The target is a CpeT-like protein.

Target sequence: MNLEPQSVKSTITKFESYLLGKYNNWKQAQSYPTIFSQVCILWEKIDGGYHSCQWYRRDSRNPYREKYHKIEVIDENTVIVKNYHLDWTRHEDCDMIFTFFNNQWDGKLLGDKCIVRGNARVVSEVHLTKVGLESRDKGVDEDGNKVFGGWDLYKFVREGE

Starting minibinder sequence: METFRYDLEDENDPNIYRVNPDPDHDIDHIVAVVKLEDGREVSIEIYYYKNEKTAIVAAYPLMDIDAEVDFEATLYPDGTLEVEID

Here is the predicted structure of the unmutated complex.
């Protein structure tokens, strides 16, 4: 069956090489303990998609965020990561779009309708390089004022490299 | 042995820093940094689960998060955390 374009397959493989793995921010958190939590992230491929898991270093039995995902290729430099709850129901309006430029994938929420507890609208950014992952989440109210989240990026390094 | 007390329900407690990386605000990640009489600087890391009124506590030397410090912690019903460091 030769119906899948080679550029789609090549794009997925490239994006996976930046995304998959285990990460921590412990060097950053050690330097700035009153700003950053000690966090671990896992991204792994599973049957039917992807699994992500985030936990505090000292509470590894209770991940604070855990999702399933699917990835749609838009073009060779653009993918959408679709976010799902653990029962494979869609996390509505919370897809992320990633764009590749200058050896980096830069991600943001697709649209402005991702809502979380307390009716806060999420503003999210994720940056992937070959050696790490940087991310920041914040919630804003209807006027655009910050309700939660920080100003600074969490800076994770890939483990095992 | 030195004892430190923190009011986890007081958002204005000047001795703690609240660090929340997740938009889910049911969990407070709280850090205190203390200097012991013997000169050691210790970071006390607290994950406070507000709805359950429970906490996970760790203590380690400042700038050496892979080491451990001997301590005991007690969380009281009013949200006061007492940490004793050897």
């Amino acid at each position: 069956m030769n119906l899948e374009p080679q550029s789609v397959k090549s794009t997925i493989t490239k994006f996976e090489s930046y995304l998959l793995g285990k990460y921590n921010n412990w060097k950053q958190a050690q330097s700035y303990p009153t700003i950053f939590s000690q966090v671990c992230i896992l991204w792994e491929k599973i049957d039917g998609g992807y699994h992500s898991c985030q936990w505090y270093r000292r509470d590894s039995r209770n991940p604070y965020r855990e999702k399933y995902h699917k990835i749609e290729v838009i073009d060779e430099n653009t993918v959408i990561v679709k976010n799902y709850h653990l029962d494979w129901t869609r996390h509505e309006d919370c897809d992320m779009i990633f764009t590749f430029f200058n050896n980096q994938w830069d991600g943001k929420l697709l649209g402005d309708k991702c809502i979380v507890r307390g009716n806060a609208r999420v503003v999210s950014e994720v940056h992937l390089t070959k050696v790490g992952l940087e991310s920041r989440d914040k919630g804003v109210d209807e006027d655009g004022n910050k309700v939660f989240g920080g100003w600074d990026l969490y800076k994770f390094v890939r483990e095992g490299e | 042995m030195e004892t430190f007390r923190y009011d986890l329900e007081d958002e204005n407690d000047p001795n703690i820093y609240r660090v929340n990386p997740d938009p889910d605000h049911d969990i407070d990640h709280i850090v205190a940094v203390v200097k012991l009489e013997d000169g050691r600087e210790v970071s006390i890391e607290i994950y406070y689960y507000k709805n359950e009124k429970t906490a996970i506590v760790a203590a380690y030397p400042l700038m050496d998060i892979d080491a451990e410090v001997d301590f005991e912690a007690t969380l009281y019903p009013d949200g006061t955390l007492e940490v004793e460091i050897d």

All structures and binding outcomes here are computed predictions, not measurements.

## Variant 1: S43V, Y47L

Both edits lie in binder strand 3, where S43 grazes target P33 and Y47 rests against target Y56 and R58. Examined for binding, this variant shows a large predicted gain over the start and becomes the current lead.

V43 now packs against target P33, L47 keeps the tyrosine's partners, and binder E45 gains a salt bridge to target R58. A snugger nonpolar fit may be responsible, though neither edit is tested alone.

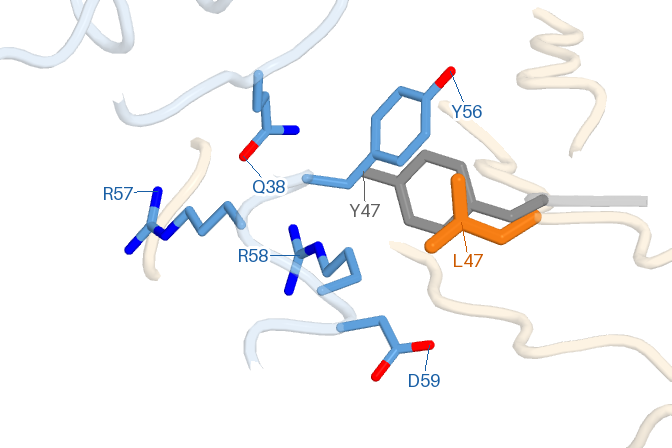
Y47L, with the old side chain gray, the new one orange, and target residues including Y56 and R58 blue. Here and below, any dashes link polar atoms that lie close in one sampled model; some don't hold up in repeat predictions, and the text doesn't count them.

## Variant 2: V31E, Y60R

V31, in strand 2, lies against target P33 and T34; Y60, in strand 4, hydrogen-bonds to target Q38. The short version for this pair: worse predicted binding.

E31 only skims the surface, and R60 sits near the like-charged target R58. Lost packing and repulsion are both plausible costs.

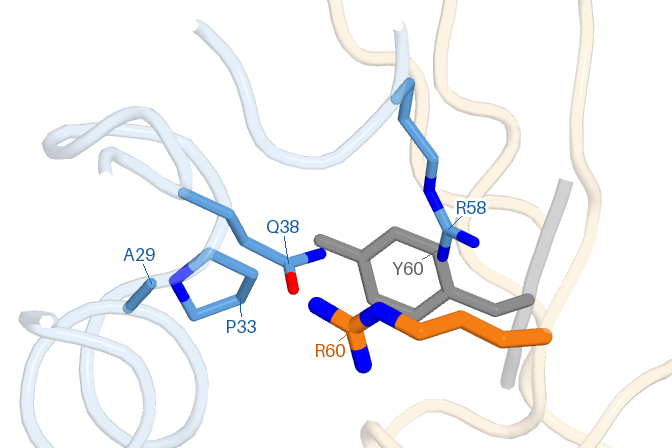
Y60R beside target A29, P33, Q38 and R58.

## Variant 3: H25E, M63G

In the binder's loops, H25 packs against target Y64 and hydrogen-bonds with P63 and R117, while M63 touches target S31. With these edits, predicted binding improves, and both join the current lead.

E25 keeps the Y64 contact and hydrogen-bonds to target Y56, and the G63 backbone bonds to target Q30. Either bond could help, and glycine's flexibility may ease the second.

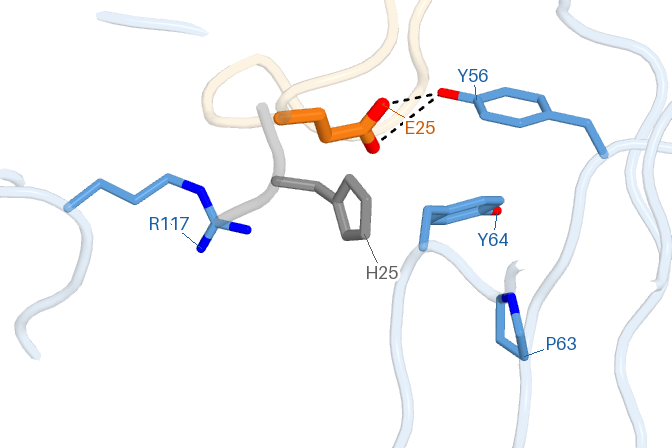
H25E among target Y56, P63, Y64 and R117.

## Variant 4: P21H, G63N

Loop residue P21 nestles among target S37, Y56, Y64 and Y154, and G63 bonds to target Q30. By the model's reckoning, this variant is a far weaker binder than the current lead.

H21 merely brushes target V147 and F148, while N63 still bonds to target Q30 and adds S31. Proline rings pack well against aromatics, so leaving the tyrosine cluster is a likely cost.

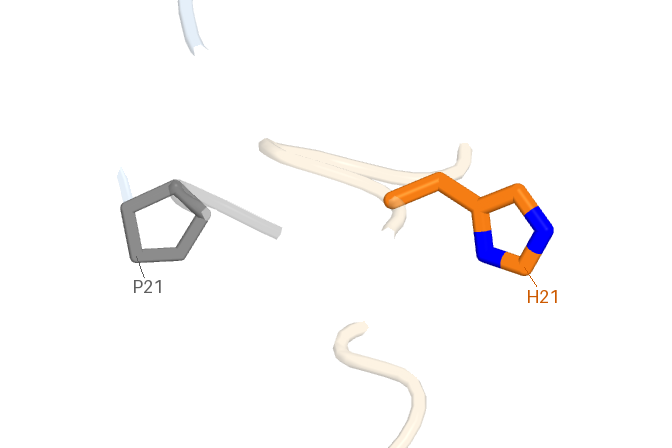
P21H, with the old binder overlaid on the new pose and no target residue near enough to draw.

## Variant 5: E25W, G63H

E25 contacts target Y56 and Y64, and G63 meets target Q30. Set against the current lead, the variant probably binds more weakly in the prediction.

W25 lies against target P63 and Y64 without the Y56 hydrogen bond, and H63 contacts target Q30 and S31. The missing bond may matter, as may binder P21 parting from target Y154.

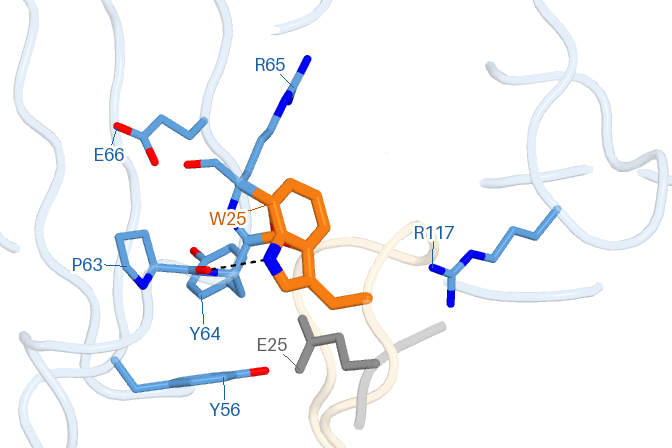
E25W near target Y56, P63, Y64 and R117.

## Variant 6: V19R, E45H, G63N

Loop residue V19 covers target T34, I35, F36 and S37. E45, in strand 3, engages target Q38 and R58, and G63 bonds to target Q30. The expected effect on affinity is strongly detrimental.

R19 and H45 both hydrogen-bond to target S37, and N63 to target Q30 and S31. These bonds apparently cannot offset the lost valine packing and the reduced contacts of binder P21 and D22.

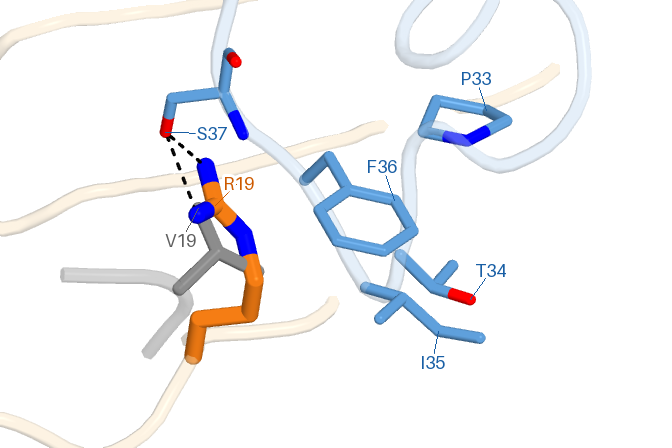
V19R along the target loop from P33 to S37.

## Variant 7: I27Y, H29Q

In strand 2, I27 and H29 both touch target Y56, and H29 hydrogen-bonds to target S37. When binding is modelled, the result is a large loss relative to the current lead.

Both replacements keep those contacts, so local chemistry explains little. However, binder P21 loses target Y64 and Y154, and binder D22 its salt bridge to target R65, suggesting a displaced loop.

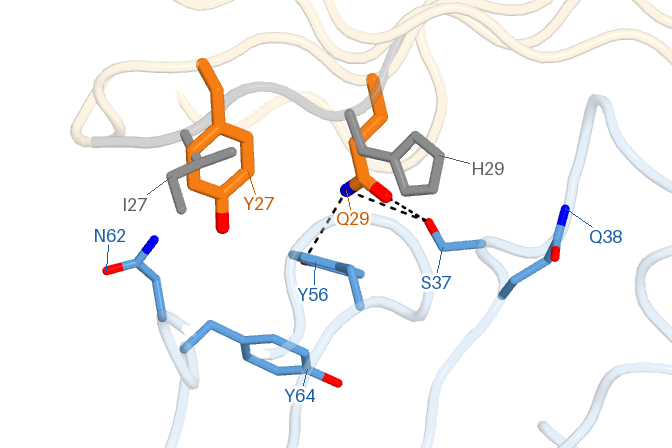
H29Q and I27Y near target S37, Y56 and Y64.

## Variant 8: P21N, Y49F

P21 occupies the target's tyrosine cluster, and Y49, in strand 3, hydrogen-bonds to target D59. In short, binding is predicted to be worse.

N21 only grazes target G149, and F49 touches D59 with no hydroxyl to offer it. Either loss could account for the decline.

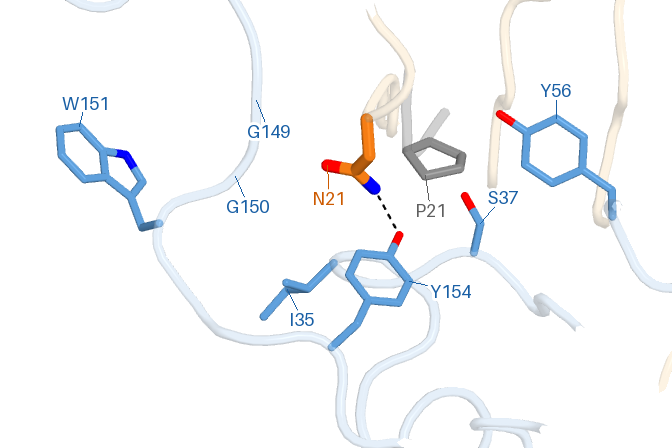
P21N with target residues including Y56, G149 and Y154.

## Variant 9: V19H, Y49R, I65N

V19 covers target T34 through S37, Y49 bonds to target D59, and loop residue I65 packs against target W26, Q30, Q38 and R57. As for this trio, computed binding suffers.

H19 retains most of the valine's contacts, R49 forms a salt bridge with D59, and N65 hydrogen-bonds to its surroundings but no longer packs against W26. Polar groups must shed water to bind, which may cancel their benefit. Binder P21 also loses target Y64 and Y154.

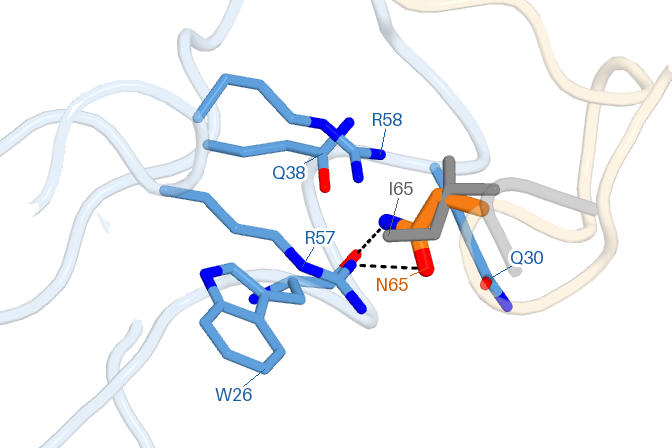
I65N amid target W26, Q30, Q38, R57 and R58.

## Variant 10: V19G, V31I, D64E

V19 spans target T34 through S37, V31 touches target P33, and loop residue D64 brushes target Q30. The model rates this variant a much weaker binder than the current lead.

Neither G19 nor E64 holds a lasting contact, and I31 shifts to target T34. Removing the valine side chain at 19 seems the likeliest cause.

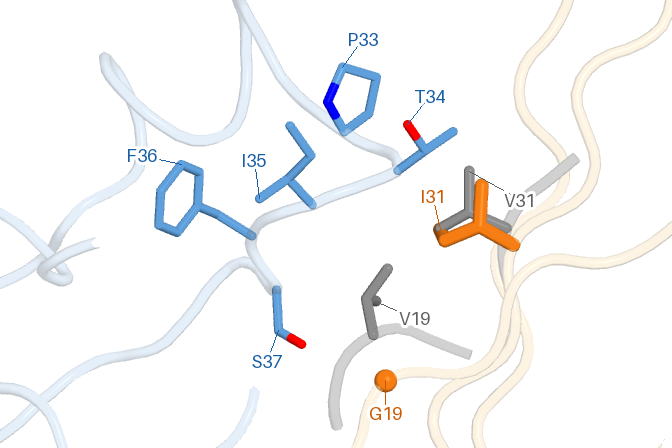
V19G and V31I facing target P33 through S37.

## Variant 11: H29Q, A58Y

H29 contacts target S37 and Y56, and A58, in strand 4, sits against target R58. Versus the current lead, the variant is predicted to bind far more weakly.

The binder cannot be placed reliably, so its contacts are unknown. Crowding by a tyrosine in place of alanine is only a conjecture.

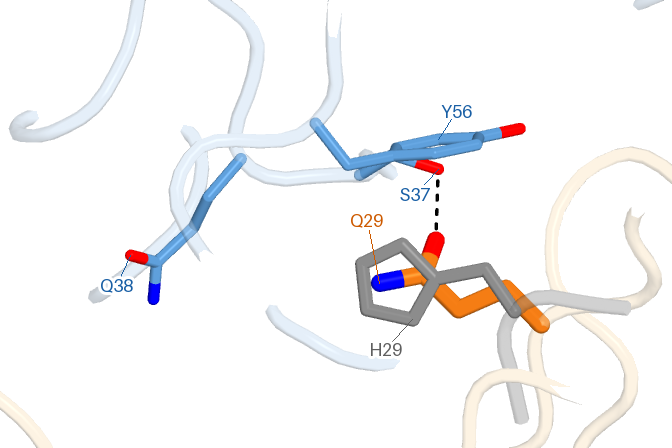
H29Q with target S37, Q38 and Y56.

## Variant 12: P21H, E45H, G63N

P21 meets the target's tyrosines, E45 engages target Q38 and R58, and G63 bonds to target Q30. The computed effect on affinity is severely detrimental.

No trustworthy arrangement emerges to explain it. Each edit also appears in another large loss, but never alone.

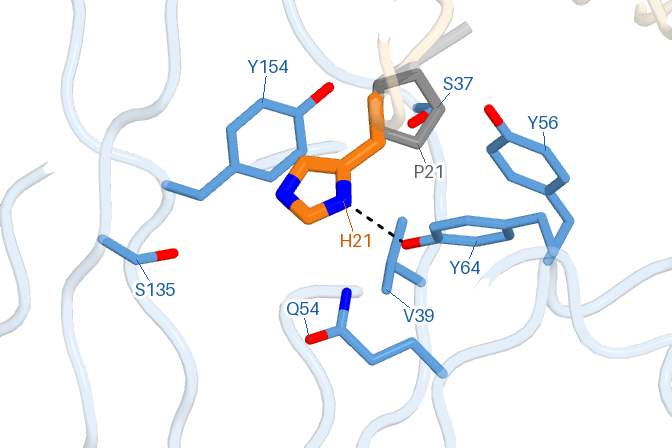
P21H with target residues including S37, Y56, Y64 and Y154.

## Variant 13: Y17L, Y49F, D66I

Loop residue Y17 rests on target T34, Y49 bonds to target D59, and loop residue D66 forms a salt bridge with target R57. Assessed for binding, the variant shows a large predicted loss against the current lead.

L17 still touches T34, but F49 cannot hydrogen-bond to D59 and I66 makes no stable contact. Depriving these charged target residues of polar partners is a plausible explanation.

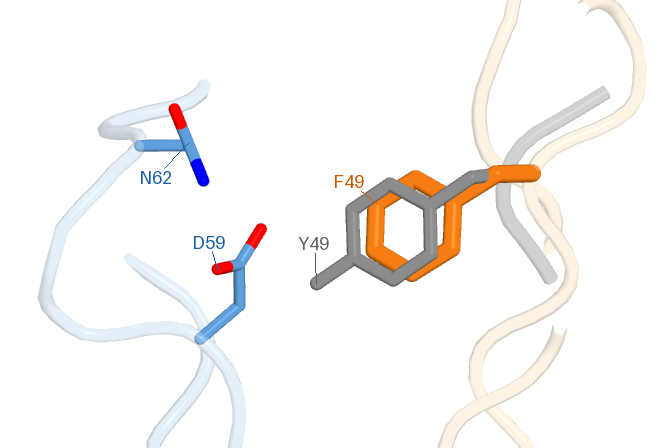
Y49F beside target D59 and N62.

## Variant 14: V19M, L47R

V19 lies along target T34 through S37, and L47 against target Y56 and R58. The brief verdict: much worse predicted binding.

M19 loses target S37, while R47 trades packing against target R58 for a salt bridge with D59. Compact nonpolar side chains may suit these sites better than long, flexible ones.

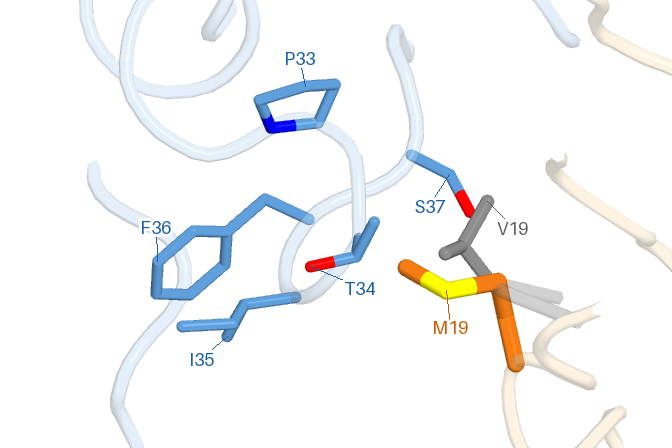
V19M against target P33 through S37.

## Variant 15: H29S, E45T, P61Q

H29 contacts target S37 and Y56, E45 engages target Q38 and R58, and P61, in strand 4, has no persistent contact. For this combination, predicted binding improves, and all three edits join the current lead.

S29 keeps the S37 hydrogen bond and Y56 contact with less bulk, T45 only grazes Q38, and Q61 remains unengaged. The salt bridge to R58 appears dispensable, but the contacts do not clearly explain the gain. A new backbone hydrogen bond from binder P23 to target R117 may contribute.

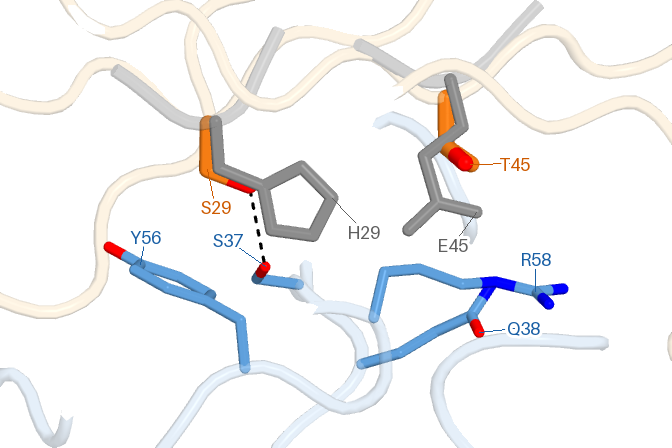
H29S and E45T near target S37, Q38, Y56 and R58.

## What the target wants

Variant 15 is the best overall, carrying H25E, H29S, S43V, E45T, Y47L, P61Q and M63G. It is predicted to bind far better than the start, through a confidently modelled interface.

Final sequence: METFRYDLEDENDPNIYRVNPDPDEDIDSIVAVVKLEDGREVVITILYYKNEKTAIVAAYQLGDIDAEVDFEATLYPDGTLEVEID

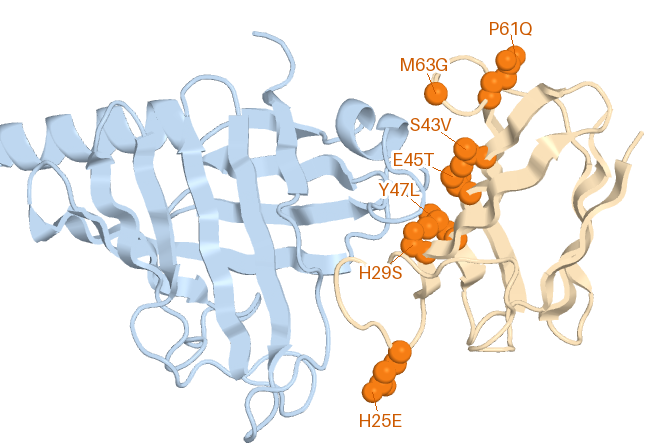
The final complex, with the target pale blue, the binder pale orange, and side chains that differ from the start as orange spheres.

Because edits always come in groups, preferences at single positions are inferences. The predictions favor compact nonpolar binder residues: V19 on target T34 through S37, P21 among target Y56, Y64 and Y154, V31 and V43 on target P33, L47 against target Y56 and R58, and I65 beside target W26.

Around these, they favor matched polar partners: binder acids D22 and D66 for target R65 and R57, respectively, and the hydroxyls of binder Y49 and S29 for target D59 and S37. Binder positions 58 and 63 fare best when small, with the G63 backbone bonding to target Q30.

The predictions disfavor replacing binder V19 or P21, putting charges at the nonpolar positions, placing arginine near target R58, and removing the polar partners of target D59 and R57. Added hydrogen bonds do not rescue predicted binding when the binder loop from 19 to 22 loses its packing.